Target, an exonuclease domain-containing protein from Membranihabitans: MKFILFDLEATCWDGYHSNAIQEIIEIGALAINRYGEHMDEFDELVRPVINPRLSLYCQNLTGIQQQEVNAALDFETVYDDFETWANADVDTWFVSWGTFDPDLLREECERHLHADSLIGNYLDLRSAYTSMKDIPSRTGLVKALEYEEIDFEGTPHRALPDVLNMSDLFIRYLDSWDFS

Starting binder, a 126-residue nanobody: QVQLVESGGGLVQAGDSLRLSCAASGRTSLIIHMAWFRQAPGKEREFVAAIFVYNDFAYYADSVRGRFTISKDNAKNTVNLRMNSLKSEDTAIYYCAATADSLFGGFGDPEEWDYWGQGTQVTVSS

Predicted starting complex, target first:
Amino acid sequence: MKFILFDLEATCWDGYHSNAIQEIIEIGALAINRYGEHMDEFDELVRPVINPRLSLYCQNLTGIQQQEVNAALDFETVYDDFETWANADVDTWFVSWGTFDPDLLREECERHLHADSLIGNYLDLRSAYTSMKDIPSRTGLVKALEYEEIDFEGTPHRALPDVLNMSDLFIRYLDSWDFS
Amino acid sequence: QVQLVESGGGLVQAGDSLRLSCAASGRTSLIIHMAWFRQAPGKEREFVAAIFVYNDFAYYADSVRGRFTISKDNAKNTVNLRMNSLKSEDTAIYYCAATADSLFGGFGDPEEWDYWGQGTQVTVSS
């Protein structure tokens, strides 16, 4: 049994573009074994194609600059690298904070590859955690870490740092999640 | 851990101006959005204005656009709401809210906001 914790950064806007198509600009992930040990990390930027110019809001929020995404590999290439890195099988579980990440990945796979995503078994850690603690279902990761007295380390709103902080919460309750 | 305290509410006449302040304390370095919501008697809590704390991006409900201004005072670690041309329908308890999450398109939903103040009463008489 292997766990792939992941987080996506996406093109985003200050709200007046609320119907704009979001595209992945960063994939961050952490492989954890069944004992809760960190095995490997993945962190790659992705070049958006539908809205290739990042909004100022997005750049300020994520710290990802226009020149960085301009130099990044396209989705098909980064996704192939991610799929190879994940090396998922029937006993692999994908984990994220909320369903935005797997839903966006599915949309991008349909758009660019005309295929389903690599995600088979999936745990929405936000739903599992907030249900376990009987707190609001839309509780953000930073607030959840606050409840656990876990200090957020590194740069927020970047994919791999967010995954690493989420992993502390995930591992603390590793015996409690439902993987059936 | 993040605490928000509103001030500046009171009784004013229609057409007057009023300035609300929200002081943030505790672990505020992770906060990226702050907002004002309001709740009139018998009504649901409704969005008024929000600010992205890294820059001057501000967002307003249609009912207050052009009359209200949200701003941040970094020196005092406060967010302010200047309310001009007040109307009787602006009478409400005004709440400060904050979150550490990115809120793409979700400003109007109170459940998207992690931290709340106690509220300050604004009453506009005709």

The target site includes helical residues around Tyr57 and Leu61 and from Leu141 to Glu146, with loops bearing Asp14, Arg138 and His157. Numbering is sequential along each chain, not by an antibody scheme. All structures and binding effects are computed, and none is measured. Each candidate is made from, and compared with, the best design so far, called the reference. The first reference is the starting nanobody, whose position on the target is uncertain.

## Candidate 1

L103A, when placed in the reference, shifts predicted binding unfavorably. The edit trims a CDR3 leucine to a methyl group. Neither version docks reliably, so contacts cannot explain the decline.

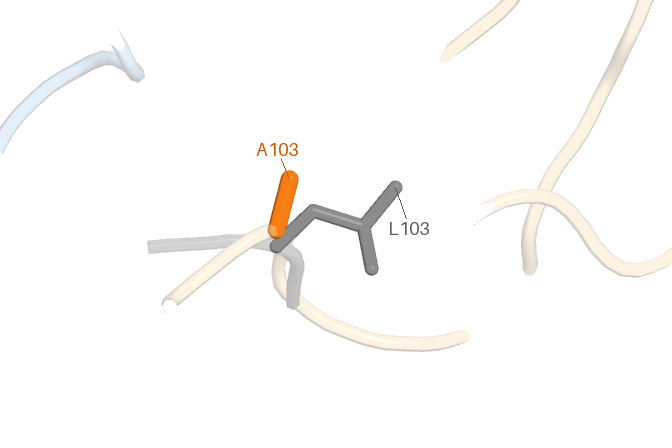
L103A, with no target residue near enough to draw; close-ups show the old side chain in gray, the new in orange and target residues in blue. Dashes in these pictures mark polar contacts in a single prediction; the discussion ignores those that don't recur across predictions.

## Candidate 2

Introducing Y54P, S102P and G108K improves predicted binding. A defined pose emerges, with Pro102 of CDR3 against target Leu61 and Pro54 of CDR2 grazing target Asn60. Binder Lys108 makes no consistent contact. Prolines restrict the backbone and may steady these loops, but no edit is tested separately. All three enter the reference.

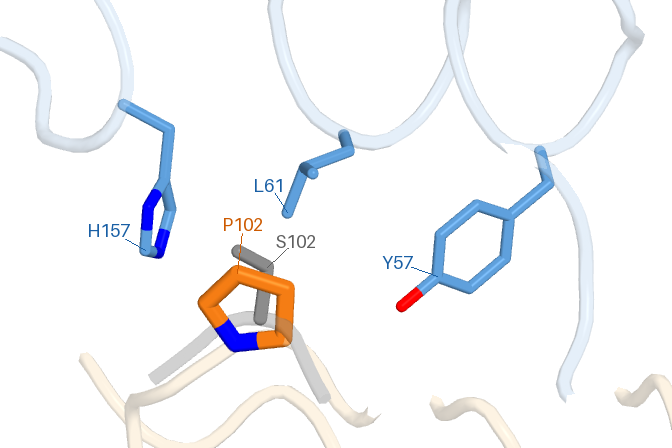
S102P with target Tyr57, Leu61 and His157.

## Candidate 3

Taken alone, the F52L variant is predicted to bind far less tightly than the reference. Phe52 in CDR2 lies against target Tyr57, Asn60 and Leu61, and with leucine the pose becomes uncertain. A broad aromatic ring probably covers this helical surface better than a smaller, branched side chain.

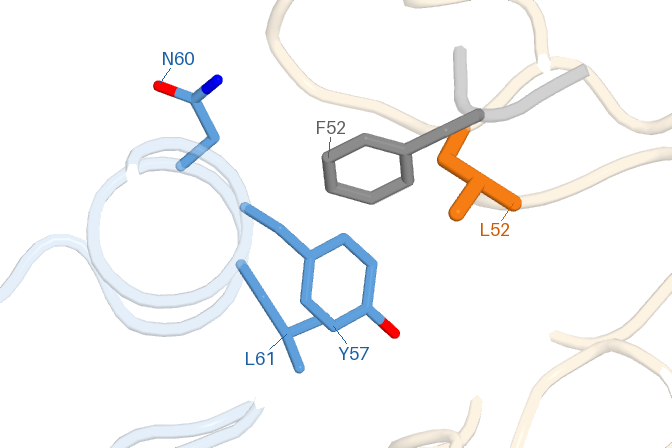
F52L with target Tyr57, Asn60 and Leu61.

## Candidate 4

The E111Y variant is expected to lose much of its affinity. Glu111 in CDR3 only brushes target Arg138, yet tyrosine leaves the binder without a reliable placement. Loss of a negative charge near the arginine may contribute, although so light a contact hardly explains the size of the effect.

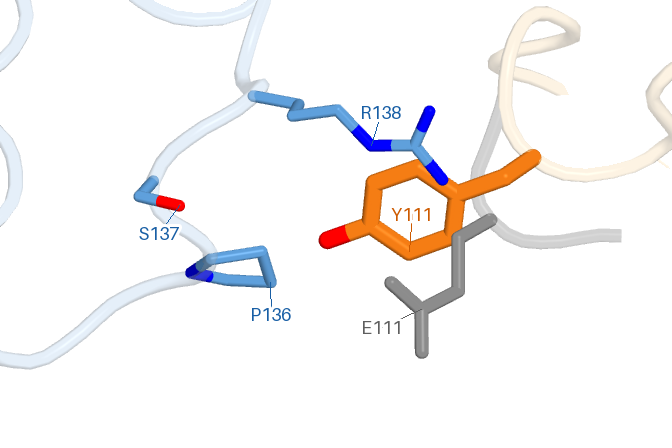
E111Y with target Pro136, Ser137 and Arg138.

## Candidate 5

Predicted affinity for the I32V variant falls sharply. Ile32 in CDR1 rests on target His157, and shortening it by one carbon leaves the docking unresolved. This reference may have little tolerance for losing even a small amount of nonpolar contact.

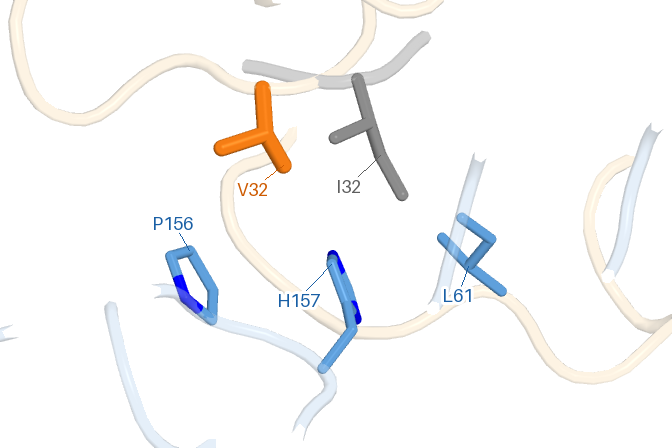
I32V with target Leu61, Pro156 and His157.

## Candidate 6

The A100Y variant should, by prediction, bind more tightly than the reference. Ala100 in CDR3 touches target Val142 and forms a backbone hydrogen bond to His157. Tyrosine keeps both, extends over target Lys143 and Glu146, and hydrogen-bonds to Glu146. Binder Tyr115 also trades its contact with Glu146 for a hydrogen bond to Lys143.

The ring appears to suit the nonpolar parts of these side chains while its hydroxyl reaches the carboxylate. A100Y is carried forward.

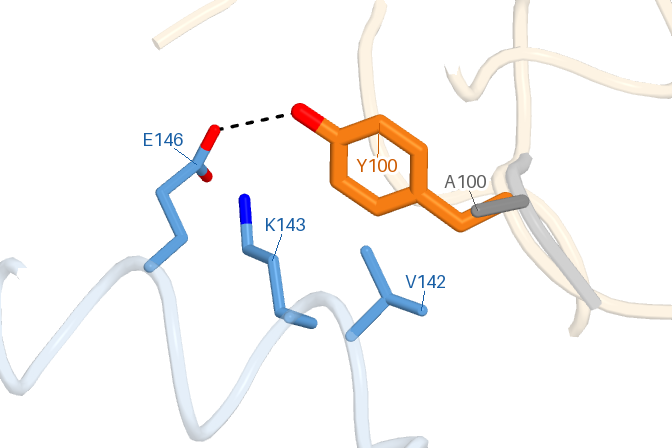
A100Y with target Val142, Lys143 and Glu146.

## Candidate 7

F57D, Y100S and P102A, placed together in the reference, shift predicted binding very unfavorably. In CDR2, binder Phe57 lies against target Asp14 and Tyr16, whereas aspartate brings a like charge close to Asp14. Binder Ser100 retains the Val142 and His157 contacts but no longer reaches Lys143 or Glu146. Ala102 still meets target Leu61. Losing the tyrosine is a plausible cause, though the effects are not separated.

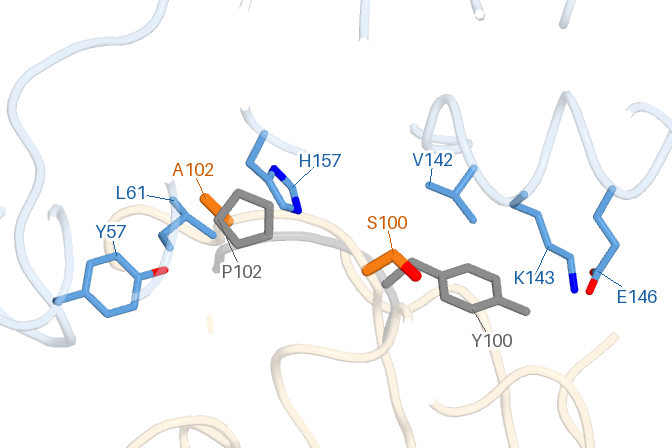
Y100S and P102A with target Tyr57, Leu61, Val142, Lys143, Glu146 and His157.

## Candidate 8

Introducing D101E brings an improvement in predicted binding. Asp101 in CDR3 skims target Gly140, and the longer glutamate also reaches lightly to Leu141 and Val142. Elsewhere, binder Ile32 gains contact with target Leu61, Pro54 settles against Asn60, and Tyr59 hydrogen-bonds to Asp14, while contacts with target Gly15 and Tyr16 are lost. The benefit may come from this wider adjustment more than from the glutamate's own contacts. D101E joins the reference.

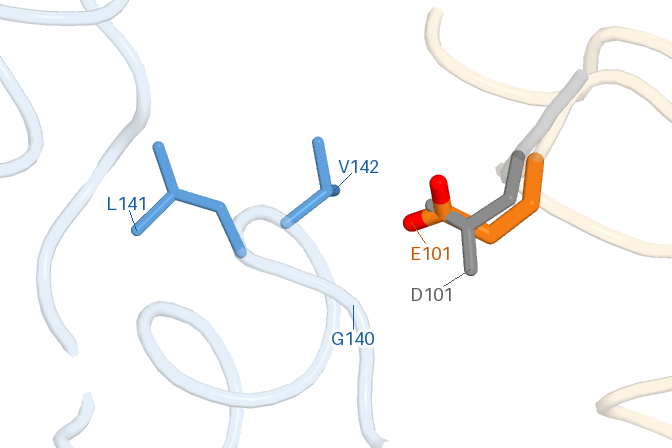
D101E with target Gly140, Leu141 and Val142.

## Candidate 9

The variant with Y100V, E101D and F107Y is modelled as binding far less tightly than the reference. Valine lacks the reach and hydroxyl of binder Tyr100, E101D reverses the preceding gain, and F107Y alters a CDR3 residue at the edge of target Asp14. No dependable pose remains, so the loss cannot be traced to a particular contact.

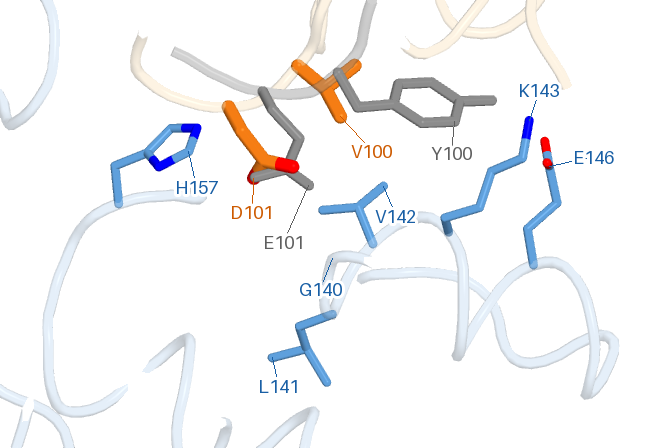
Y100V and E101D with target Gly140, Leu141, Val142, Lys143, Glu146 and His157.

## Candidate 10

With I32E, Y59K and Y100L, the binder is expected to lose affinity heavily. I32E puts a charge where the binder meets target Leu61 and His157. The other edits remove the tyrosines that hydrogen-bond to target Asp14 and Glu146. Any of these could matter, and the resulting pose is too uncertain to distinguish them.

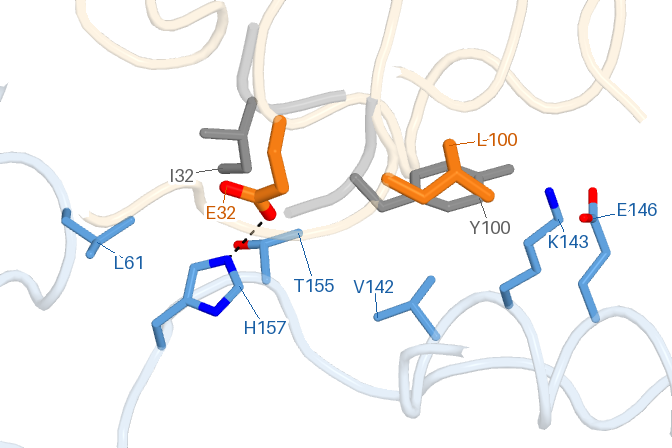
Y100L and I32E with target Leu61, Val142, Lys143, Glu146, Thr155 and His157.

## Candidate 11

Predicted affinity for the variant with R27L, I32L and Y100F goes down. In CDR1, Leu27 rests on target Glu146 but gives up the arginine's faint contacts with Ile150, Asp151 and Phe152. Leu32 preserves the contacts with target Leu61 and His157. Binder Phe100 keeps target Val142 but loses Lys143 and Glu146, including the hydrogen bond. This suggests that the hydroxyl helps seat the ring, although Y100F is not isolated.

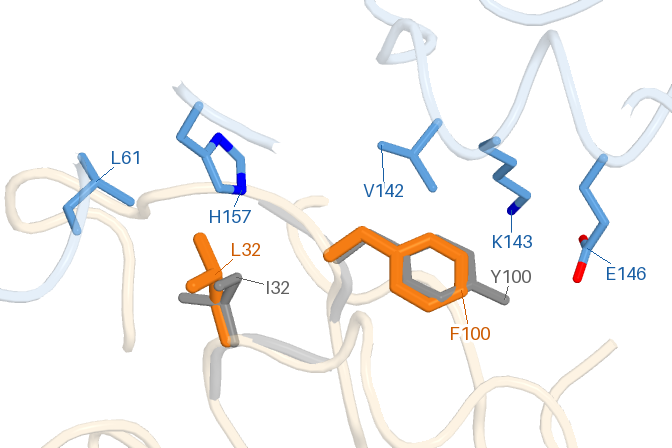
Y100F and I32L with target Leu61, Val142, Lys143, Glu146 and His157.

## Candidate 12

The variant with F57R, Y100D and E101K should bind much less tightly than the reference, according to the prediction. Binder Arg57 forms a salt bridge with target Asp14, Lys101 hydrogen-bonds to the backbone of Arg138, and Asp109 pairs with the Arg138 side chain. However, binder Asp100 does not reach target Lys143 or Glu146, and contacts from Pro54 and Asn55 to target Asn60, and from Pro102 to target Tyr57, disappear. The new polar interactions apparently fail to offset the lost packing.

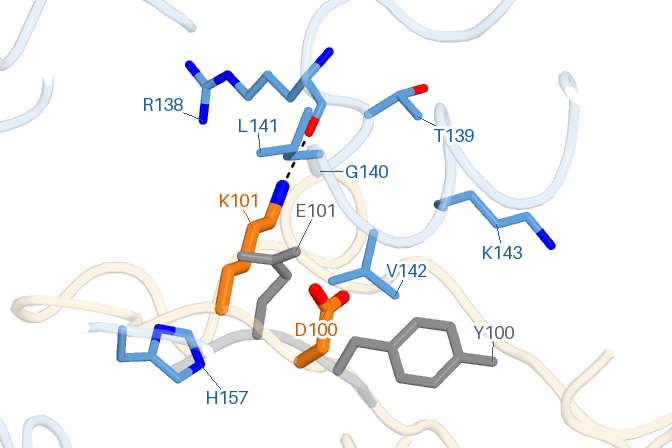
Y100D and E101K with target Arg138, Gly140, Leu141, Val142, Lys143 and His157.

## Candidate 13

F57D, placed alone in the reference, leaves predicted binding about where it was. Binder Phe57 now only grazes target Asp14, so removing the ring seems to cost little, even with a like charge in its place. Binder Tyr115 gains a hydrogen bond to target Lys143, while Pro54 loses contact with Asn60. The result hints that the other edits drive the decline in candidate 7, though the reference has since changed. Phe57 stays.

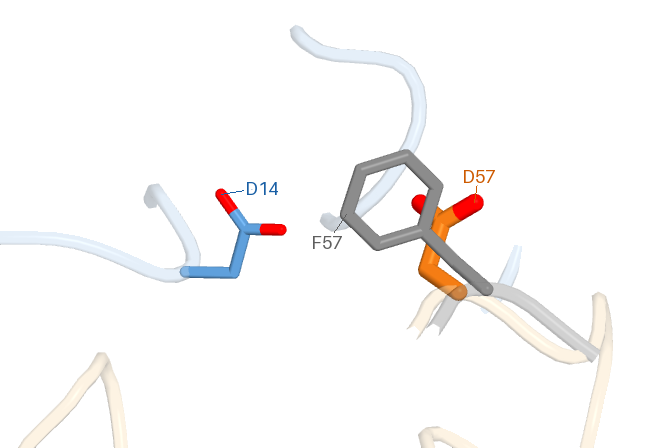
F57D with target Asp14.

## Candidate 14

Introducing I32V into the current reference produces essentially no shift in predicted binding. Valine reaches target Leu61 and His157 just as isoleucine does. The same edit is very costly in candidate 5, before A100Y and D101E, suggesting that a better-anchored binder can tolerate the shorter side chain. The reference retains Ile32.

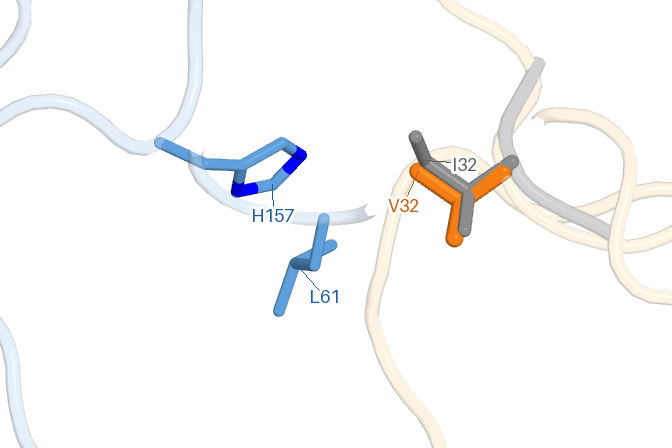
I32V with target Leu61 and His157.

## Candidate 15

The variant with R27G, F52I and F104L is predicted to bind far more weakly than the reference. Binder Gly27 keeps only a faint contact with target Glu146, and Ile52 holds target Tyr57 but loses Asn60 and Leu61. In CDR3, Phe104 covers target Cys12, Tyr57 and Leu61, whereas leucine meets Cys12 and the target's own Phe100.

The pose shifts, and despite new hydrogen bonds, binder Leu30 and Ile32 lose their packing against target Val142, Leu61 and His157. The two rings may help hold the orientation, consistent with candidate 3, but individual contributions are unresolved.

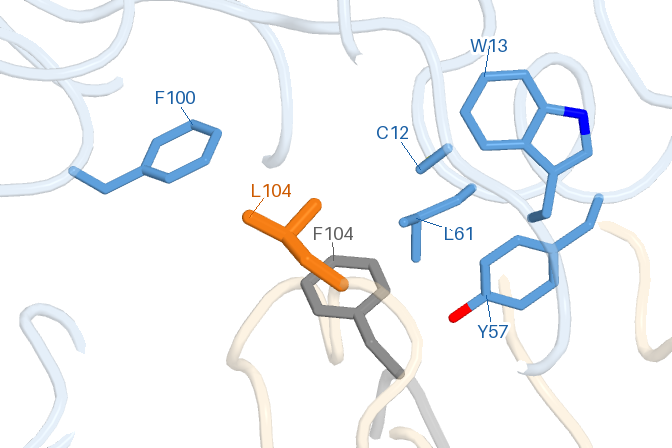
F104L with target Cys12, Trp13, Tyr57, Leu61 and Phe100.

## Candidate 16

The Y100K variant is expected to suffer a large loss of affinity. Lysine keeps contact with target Val142 and forms a salt bridge with Glu146, but lacks the tyrosine's packing against Lys143 and Glu146. Binder Glu101 and Asp109 gain polar contacts, while Leu30 leaves target Val142 and Pro102 leaves target Tyr57. This single edit suggests that pairing with Glu146 cannot replace the surface that tyrosine covers.

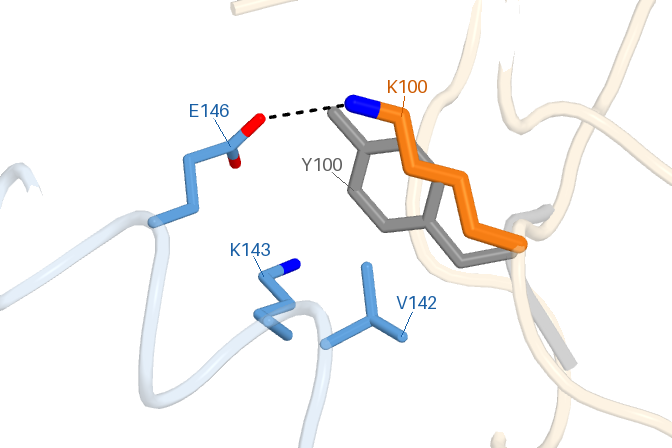
Y100K with target Val142, Lys143 and Glu146.

## Candidate 17

Predicted affinity for the variant with I31L, V53L and E112L goes up. Binder positions 31 in CDR1 and 53 in CDR2 make no lasting target contact before or after. In CDR3, Glu112 forms a salt bridge with target Arg138, and leucine instead lies against that arginine, plausibly along its nonpolar stem. This is the only direct contact that changes, but indirect effects of the other edits cannot be excluded. All three are kept.

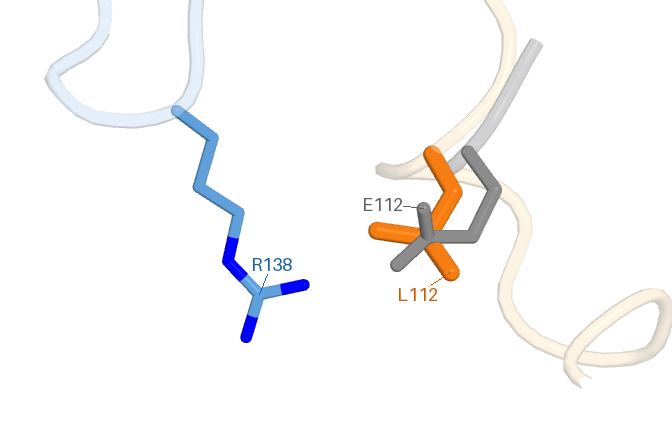
E112L with target Arg138.

## Final design and target preferences

Candidate 17 is the best design overall, with a confidently modelled interface and far better predicted binding than the start. It carries I31L, V53L, Y54P, A100Y, D101E, S102P, G108K and E112L.

Final sequence: QVQLVESGGGLVQAGDSLRLSCAASGRTSLLIHMAWFRQAPGKEREFVAAIFLPNDFAYYADSVRGRFTISKDNAKNTVNLRMNSLKSEDTAIYYCAATYEPLFGGFKDPELWDYWGQGTQVTVSS

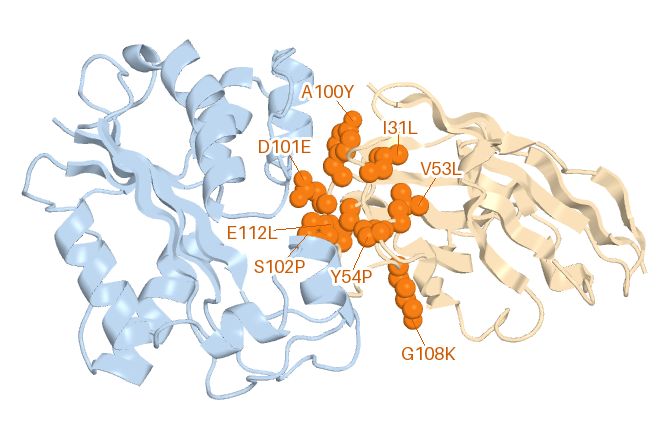
The final complex, with the target in pale blue, the binder in pale orange and side chains that differ from the start as orange spheres.

The predictions favor aromatic and nonpolar coverage of two helical patches. Around target Tyr57, Asn60 and Leu61, binder Phe52 has the most direct support, accompanied by Phe104, Pro54, Pro102 and a hydrogen bond from His33. Across target Val142, Lys143 and Glu146, binder position 100 favors tyrosine, which supplies both a ring and a hydrogen bond. Glutamate is preferred to aspartate at neighboring position 101.

An aliphatic residue at binder position 32 suits target Leu61 and His157, and Leu30 covers target Val142, Phe152 and Pro156. Polar contacts complete the interface, from binder Tyr59 to target Asp14, Tyr115 to Glu146, and Asp109 to Arg138, which also accommodates binder Leu112. Binder position 57 appears more permissive.

The predictions argue against replacing binder Phe52 or Tyr100 with smaller or charged side chains, and against giving up their packing for a salt bridge. They also disfavor L103A and E111Y in the early designs, for reasons the contacts leave unclear.